A tyrosine sits on a helix of the target, a rhodanese domain-containing protein from flowering plants, one turn along from a valine and an arginine. With nearby strands, loops and a second helix, these residues made up the surface considered here.

Target sequence: MAEASADAVVTIDVYKAKDLIHSGHRYIDVRTTEEFKKGHLDVENIVNIPYMFITPEGRSKNPQFLEQVSSAFSKDDSLVVGCQSGVRSTYATTDLQSAGFIHVSNMGGGYAAWIENGFGVKKPQEEMEQDEL

The starting design was a helical minibinder of 91 residues, for which no reliable bound arrangement was predicted.

Starting sequence: DESAYEEVLRKFLEFIREVFEKFKGQPLSEEEQPYAFERFFDRLMEMLEQAAEELGLPREEFRRLRREFRKAFDKLVREYIRFLKEREEQQ

The two are predicted to dock like this:
Amino acid sequence: MAEASADAVVTIDVYKAKDLIHSGHRYIDVRTTEEFKKGHLDVENIVNIPYMFITPEGRSKNPQFLEQVSSAFSKDDSLVVGCQSGVRSTYATTDLQSAGFIHVSNMGGGYAAWIENGFGVKKPQEEMEQDEL
Amino acid sequence: DESAYEEVLRKFLEFIREVFEKFKGQPLSEEEQPYAFERFFDRLMEMLEQAAEELGLPREEFRRLRREFRKAFDKLVREYIRFLKEREEQQ
């Protein structure tokens, strides 16, 4: 019952994720802040809580990830978690489930798959690239 | 061509499975896992793109393969996490 199985992490595709978010699920983007600023899902009440810090010097887990999610959401909230490719969010979803979040789904394929399917995104203007001429 | 599609699908799925079996034999640290798997996924997509180009696969079939590989990869990552948890519980 509480035993972890291969299916303990519920991974859904971007089509299902889109449907769930439209029906009221909240979306957590667990990419870095830098990745989030370059573009993210165009969905209501999106929250960015990095699962990992990625710098030129290395990579480390965000030691406050669970605390930050718990500060923003209750364990009963219906959540969809995504990252760039689906890998970080698989780990993030696993951690959340172990901490008692019972309605969490992982968006497989991540932001990359969302874009590939032509779903809505928000991006800042990239002034420097427009300057190439 | 459906036979080229099926051959790419079979060979790549077998390759992905073999790599994850190697990870089970030489477990990565918890800190390294997400990064190593993201790098592996990027390389896998690079290989798929090259194979699709060499075989002249239609763009629709290439996108189908990419979706199938993402699903398989996600499943294997979840199974790997479970494998490590079960291994820790047995100590």

All structures and binding outcomes here were computed, and none was tested by experiment. Each step mutated the baseline, the best binder up to that point, and was compared with it.

The first step, E31→S/E38→F in the binder's second helix, was predicted to diminish binding. It exchanged two acidic side chains for a small polar one and an aromatic one. Neither design settled convincingly on the target, so no contacts could explain the decline, and the pair was dropped.

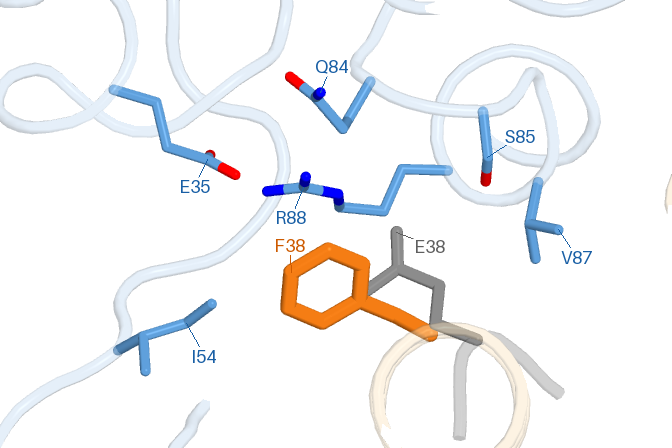
E38→F is shown near target S85, V87 and R88, with the old side chain in gray, the new one in orange and the target's residues in blue. Dashes in these pictures mark polar contacts in a single prediction; the discussion ignores those that don't recur across predictions.

With R66→F in the third helix, the modelled interaction got weaker. A flexible, positive side chain became a rigid, nonpolar one, but the binder's placement remained too uncertain to give a reason. The starting design stayed as the baseline.

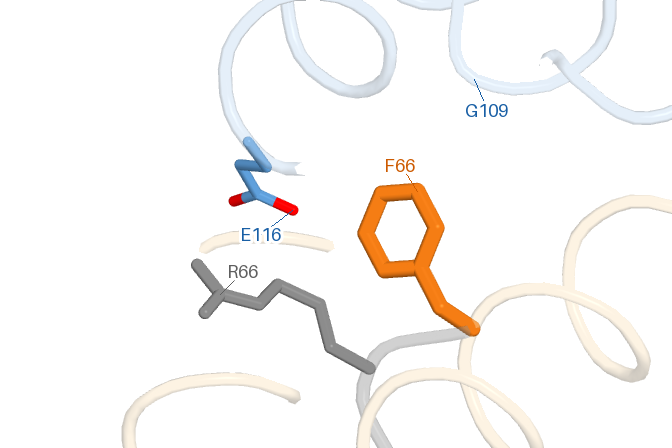
R66→F is shown with target G109 and E116.

F37→L, in the second helix, was predicted to boost binding. The binder now had a well-defined position, with its L37 resting against target Y91. Leucine is hydrophobic like phenylalanine but smaller, and it may have let the helix seat where the ring had not fitted. This variant became the baseline.

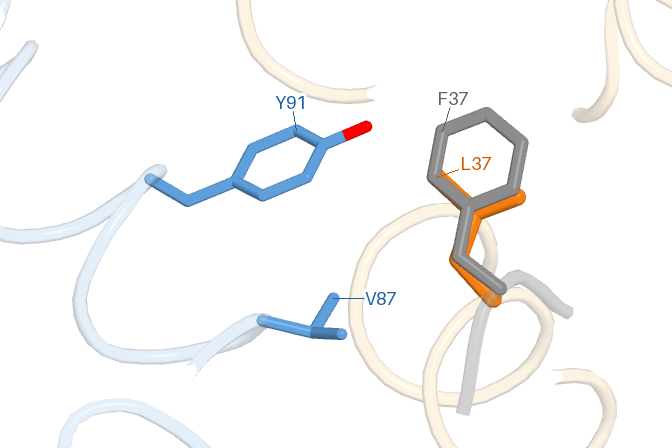
F37→L is shown with target V87 and Y91.

R66→Y/D74→G, both in the third helix, left predicted binding essentially unchanged. Binder R66 had formed a salt bridge with target E116, which tyrosine only grazed. Binder D74 had hydrogen-bonded to target T11 and T90, whereas glycine made no lasting contact. Other contacts shifted too, and binder R67 took over the bridge to E116, perhaps offsetting the losses. The baseline was retained.

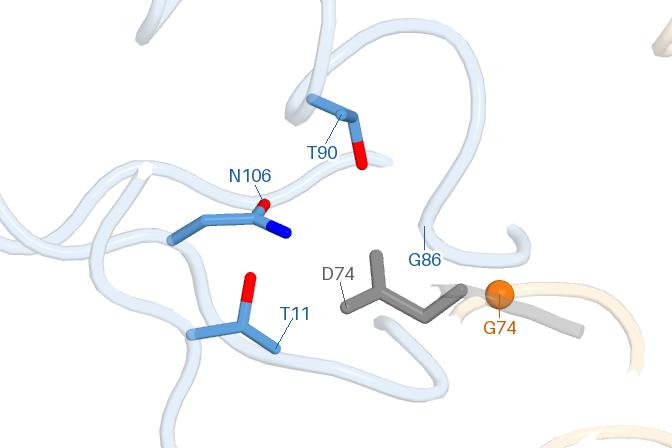
D74→G is shown with target T11, G86, T90 and N106.

The predicted effect of R66→H was negative. The arginine's packing and salt bridge with target E116 gave way to a binder that could not be placed reliably. Histidine is shorter and mostly uncharged, making it a poor partner for glutamate. Yet tyrosine had been tolerated here alongside D74→G, so the missing bridge was probably not the whole explanation. R66 was kept.

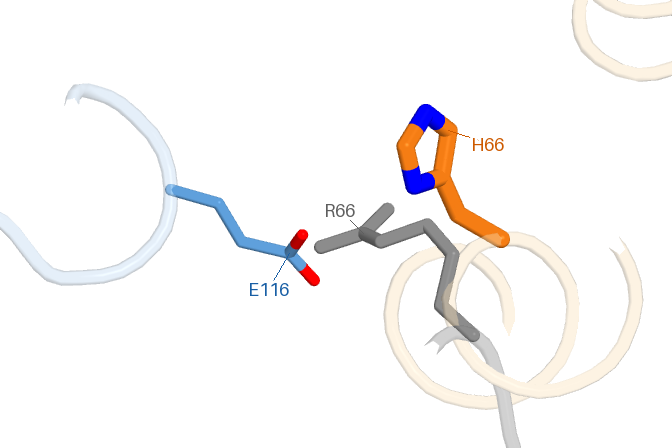
R66→H is shown with target E116.

After E31→W/K85→Q, in the second and third helices respectively, the modelled interface deteriorated. Binder E31 had accepted a hydrogen bond from the backbone of target K61, while binder K85 had only brushed target T94 and S98. The variant had no dependable bound arrangement. A tryptophan side chain cannot replace that acceptor, which offered a plausible cause, but the two mutations were not separated. Both were discarded.

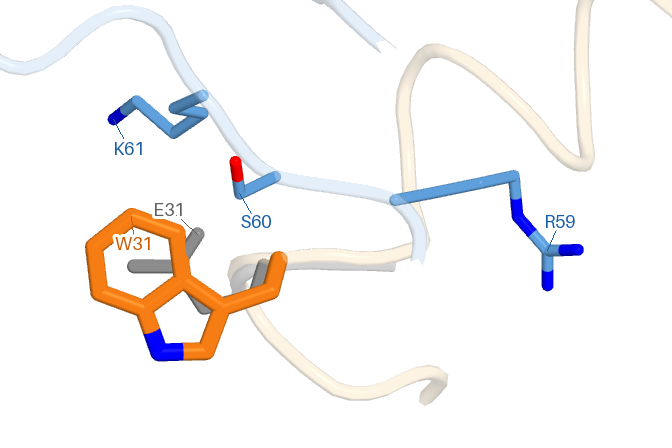
E31→W is shown with target R59, S60 and K61.

Y35→Q, in the second helix, made little difference to predicted binding. The tyrosine had both packed against target R59 and hydrogen-bonded to it, and glutamine preserved only the packing. Neither the ring nor that bond appeared essential, but with no gain the baseline stood.

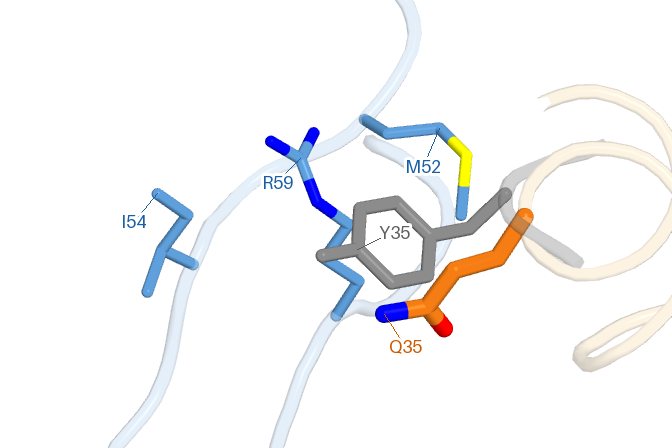
Y35→Q is shown with target M52, I54 and R59.

The predicted effect of D74→E was likewise neutral. Glutamate kept the charge but, being one carbon longer, lost the hydrogen bonds to target T11 and T90 and lay only loosely against T11, G108 and G109. Those bonds seemed to contribute little overall, as can happen when polar groups bond equally well to water. D74 remained.

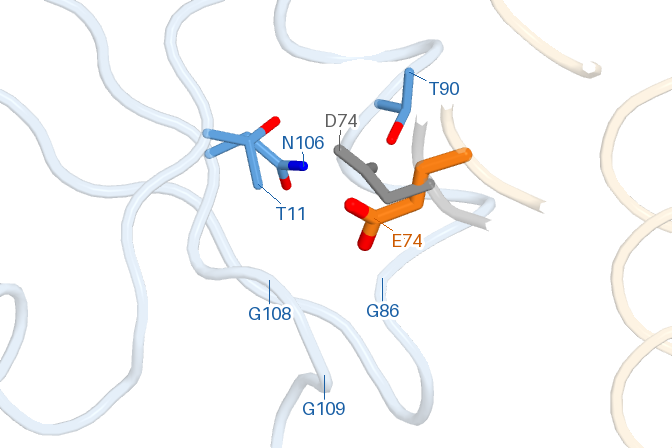
D74→E is shown with target T11, T90, G108 and G109.

With R63→A in the third helix, the modelled interaction held about level. Arginine and alanine alike made only glancing contact with target E116, suggesting a peripheral position. Binder Y35 gained packing against target M52, while binder D74 lost its hydrogen bonds. The mutation was not adopted.

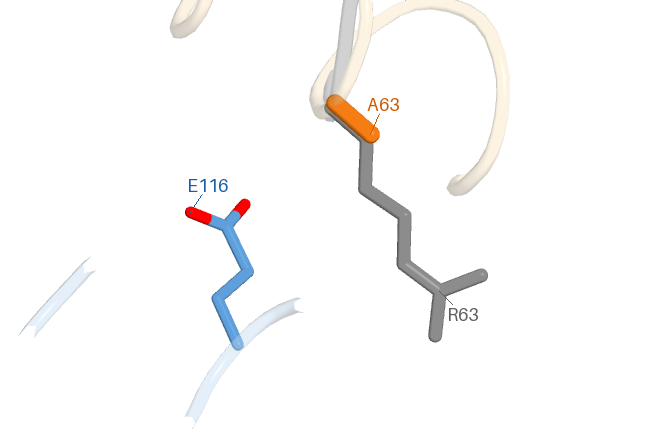
R63→A is shown with target E116.

The E38→H variant was predicted to bind far more weakly. From the second helix, binder E38 had hydrogen-bonded to target S85, packed against V87 and R88, and formed a salt bridge with R88. With histidine, the binder lost its defined position altogether. A carboxylate suits both a hydroxyl donor and a positive arginine, and the largely neutral ring probably could not serve the two. E38 stayed.

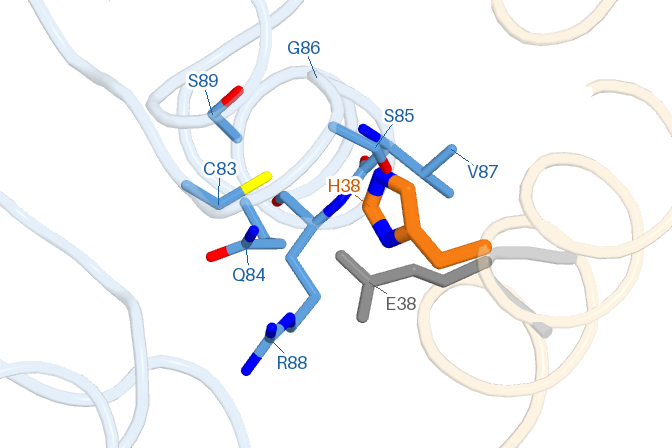
E38→H is shown near target S85, V87 and R88, with the variant laid onto the earlier design's pose.

Q33→L/I81→A was predicted to diminish binding sharply. Both binder residues had packed against target Y91, Q33 from the second helix and I81 from the third, and Q33 had also hydrogen-bonded to it. Leucine cannot make that bond, and alanine offers little surface to a ring. No trustworthy arrangement remained, possibly because the tyrosine lost two partners at once, though either mutation could have been responsible. The pair was rejected.

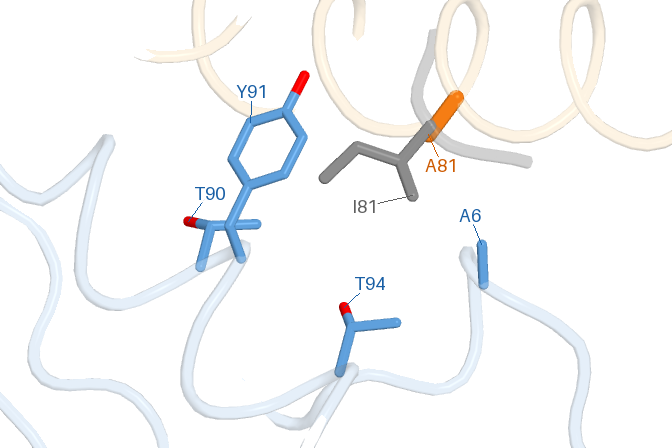
I81→A is shown with target T90, Y91 and T94.

With F23→L/R78→Q, the modelled interface improved. Binder position 23, in the first helix, had no persistent contact with the target before or after. In the third helix, Q78 packed against target V9 and hydrogen-bonded to T11 just as R78 had. Elsewhere, binder D74 lost its hydrogen bonds and binder E38 its packing against target R88. The contacts therefore did not explain the gain, and neither mutation could be credited alone. Both entered the baseline.

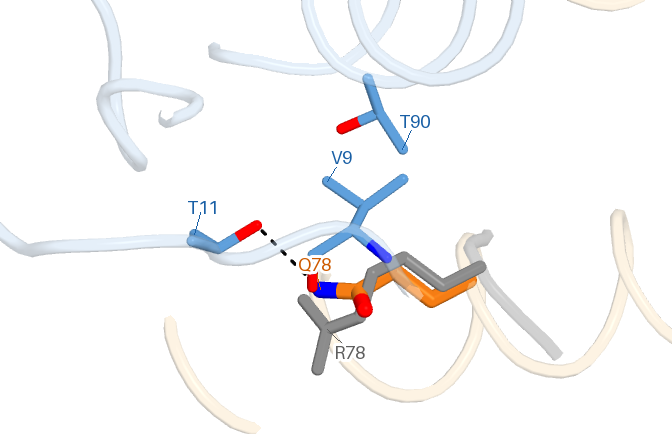
R78→Q is shown with target V9, T11 and T90.

The F41→V variant, altered in the second helix, was predicted to bind more tightly. Phenylalanine had pressed against target S85, whereas valine only skimmed S85 and V87. Binder D42 now hydrogen-bonded to S85, binder E38 traded its bond to that serine for packing, and binder R70 came against target G109. Removing the ring may have let its neighbours settle closer to these loops. V41 was carried forward.

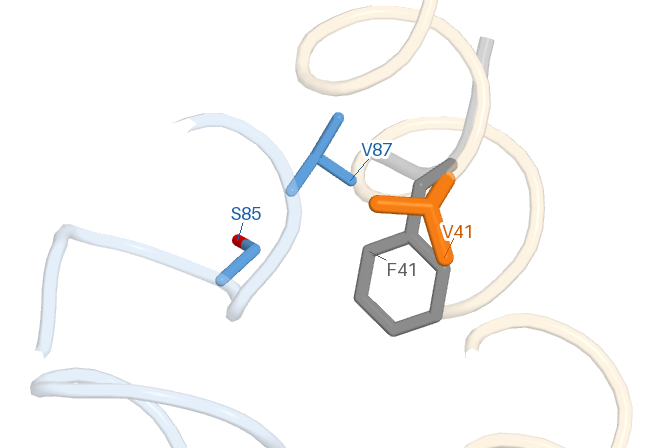
F41→V is shown with target S85 and V87.

For Y35→E, the predicted effect was negative. Tyrosine had packed against target I54 and R59, while glutamate lost I54 but added a salt bridge to R59. However, binder R39 now lay close to the equally positive R59, and contacts from binder E30 to target K61 and from binder E38 and D42 to target S85 disappeared. Since glutamine had been tolerated on an earlier baseline, the new charge and these shifts were likelier causes than loss of the ring. Y35 was retained.

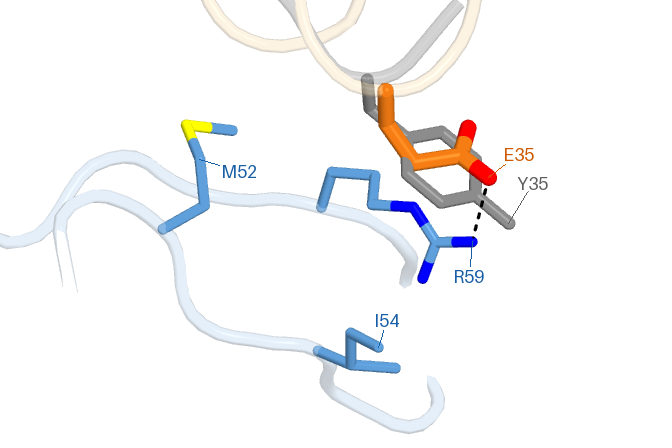
Y35→E is shown with target M52, I54 and R59.

P34→V, in the second helix, made the modelled interaction much stronger. Proline had packed against target M52, R88 and Y91, and valine kept these contacts while also reaching V87. Binder E30 gained a hydrogen bond to target Y51 and packing against Y91, and binder E31 came against target R59. Some contacts were lost, including the salt bridge from binder E32 to R59. The branched side chain probably filled this largely hydrophobic hollow better, and restoring the backbone NH that proline lacks may have helped the helix. The variant became the baseline.

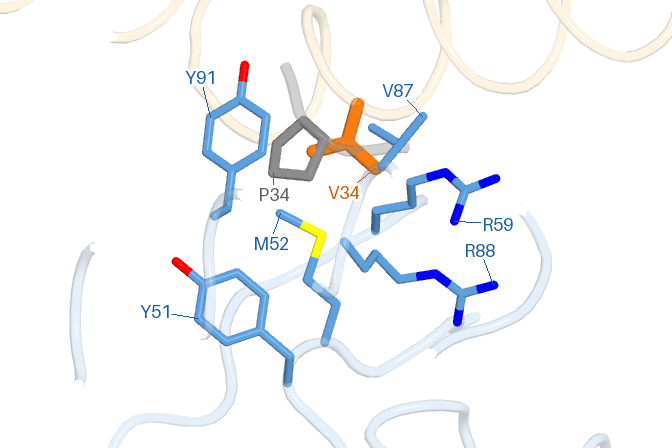
P34→V is shown with target M52, V87, R88 and Y91.

With D74→Y/Y80→R in the third helix, the modelled interface deteriorated markedly. Binder D74 had packed against target T11 and G108. Tyrosine extended this to S85, G86 and G109, with hydrogen bonds to the backbone of S85 and G109. Binder Y80 had just grazed target Y91, and arginine made no stable contact. Meanwhile, binder V34 lost its packing against target R88 and binder Q78 its bond to target T11. The new ring may have displaced the binder, or R80 may have unsettled its fold. Neither mutation was kept.

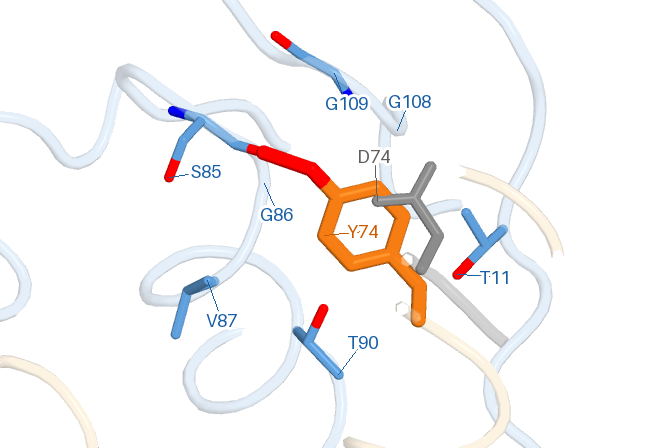
D74→Y is shown with target T11, S85, G86, G108 and G109.

The best design was thus the baseline reached with P34→V, carrying F23→L/P34→V/F37→L/F41→V/R78→Q. It had a confidently modelled interface and was predicted to bind far more tightly than the start.

Final sequence: DESAYEEVLRKFLEFIREVFEKLKGQPLSEEEQVYALERFVDRLMEMLEQAAEELGLPREEFRRLRREFRKAFDKLVQEYIRFLKEREEQQ

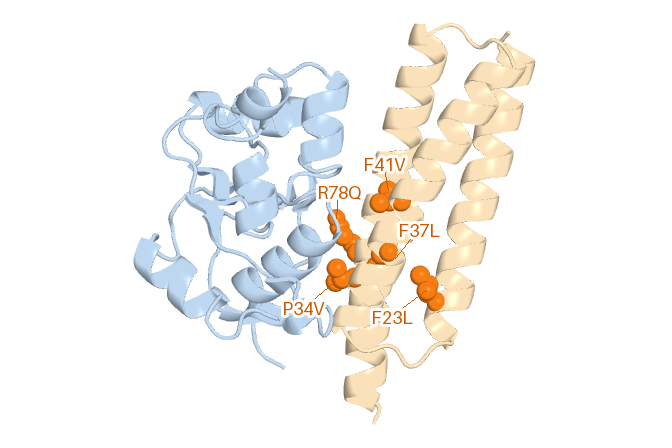
The final complex is shown with the target in pale blue, the binder in pale orange and the side chains that differ from the start as orange spheres.

The predictions favored modest hydrophobic side chains around target V87 and Y91: valine at binder position 34, leucine at 37 and the smaller valine in place of phenylalanine at 41. Binder F73, V77 and I81 extended this packing over target V87, T90 and Y91, and binder Q33 supplied a hydrogen bond to Y91. Around that core, the preferred design matched charges, with binder E38 facing target R59 and R88, binder E30 facing target K61, and binder R66 and R70 facing target E116. Binder E31 and Q78 added hydrogen bonds to the target's K61 backbone and T11, respectively.

The predictions argued against proline at binder position 34, phenylalanine at 37 or 41, histidine at 38 or 66, glutamate at 35, and replacing Q33 and I81 together. They also cautioned against judging a mutation by its own new contacts, since extra bonds at 35 and 74 came with losses elsewhere and weaker predicted binding.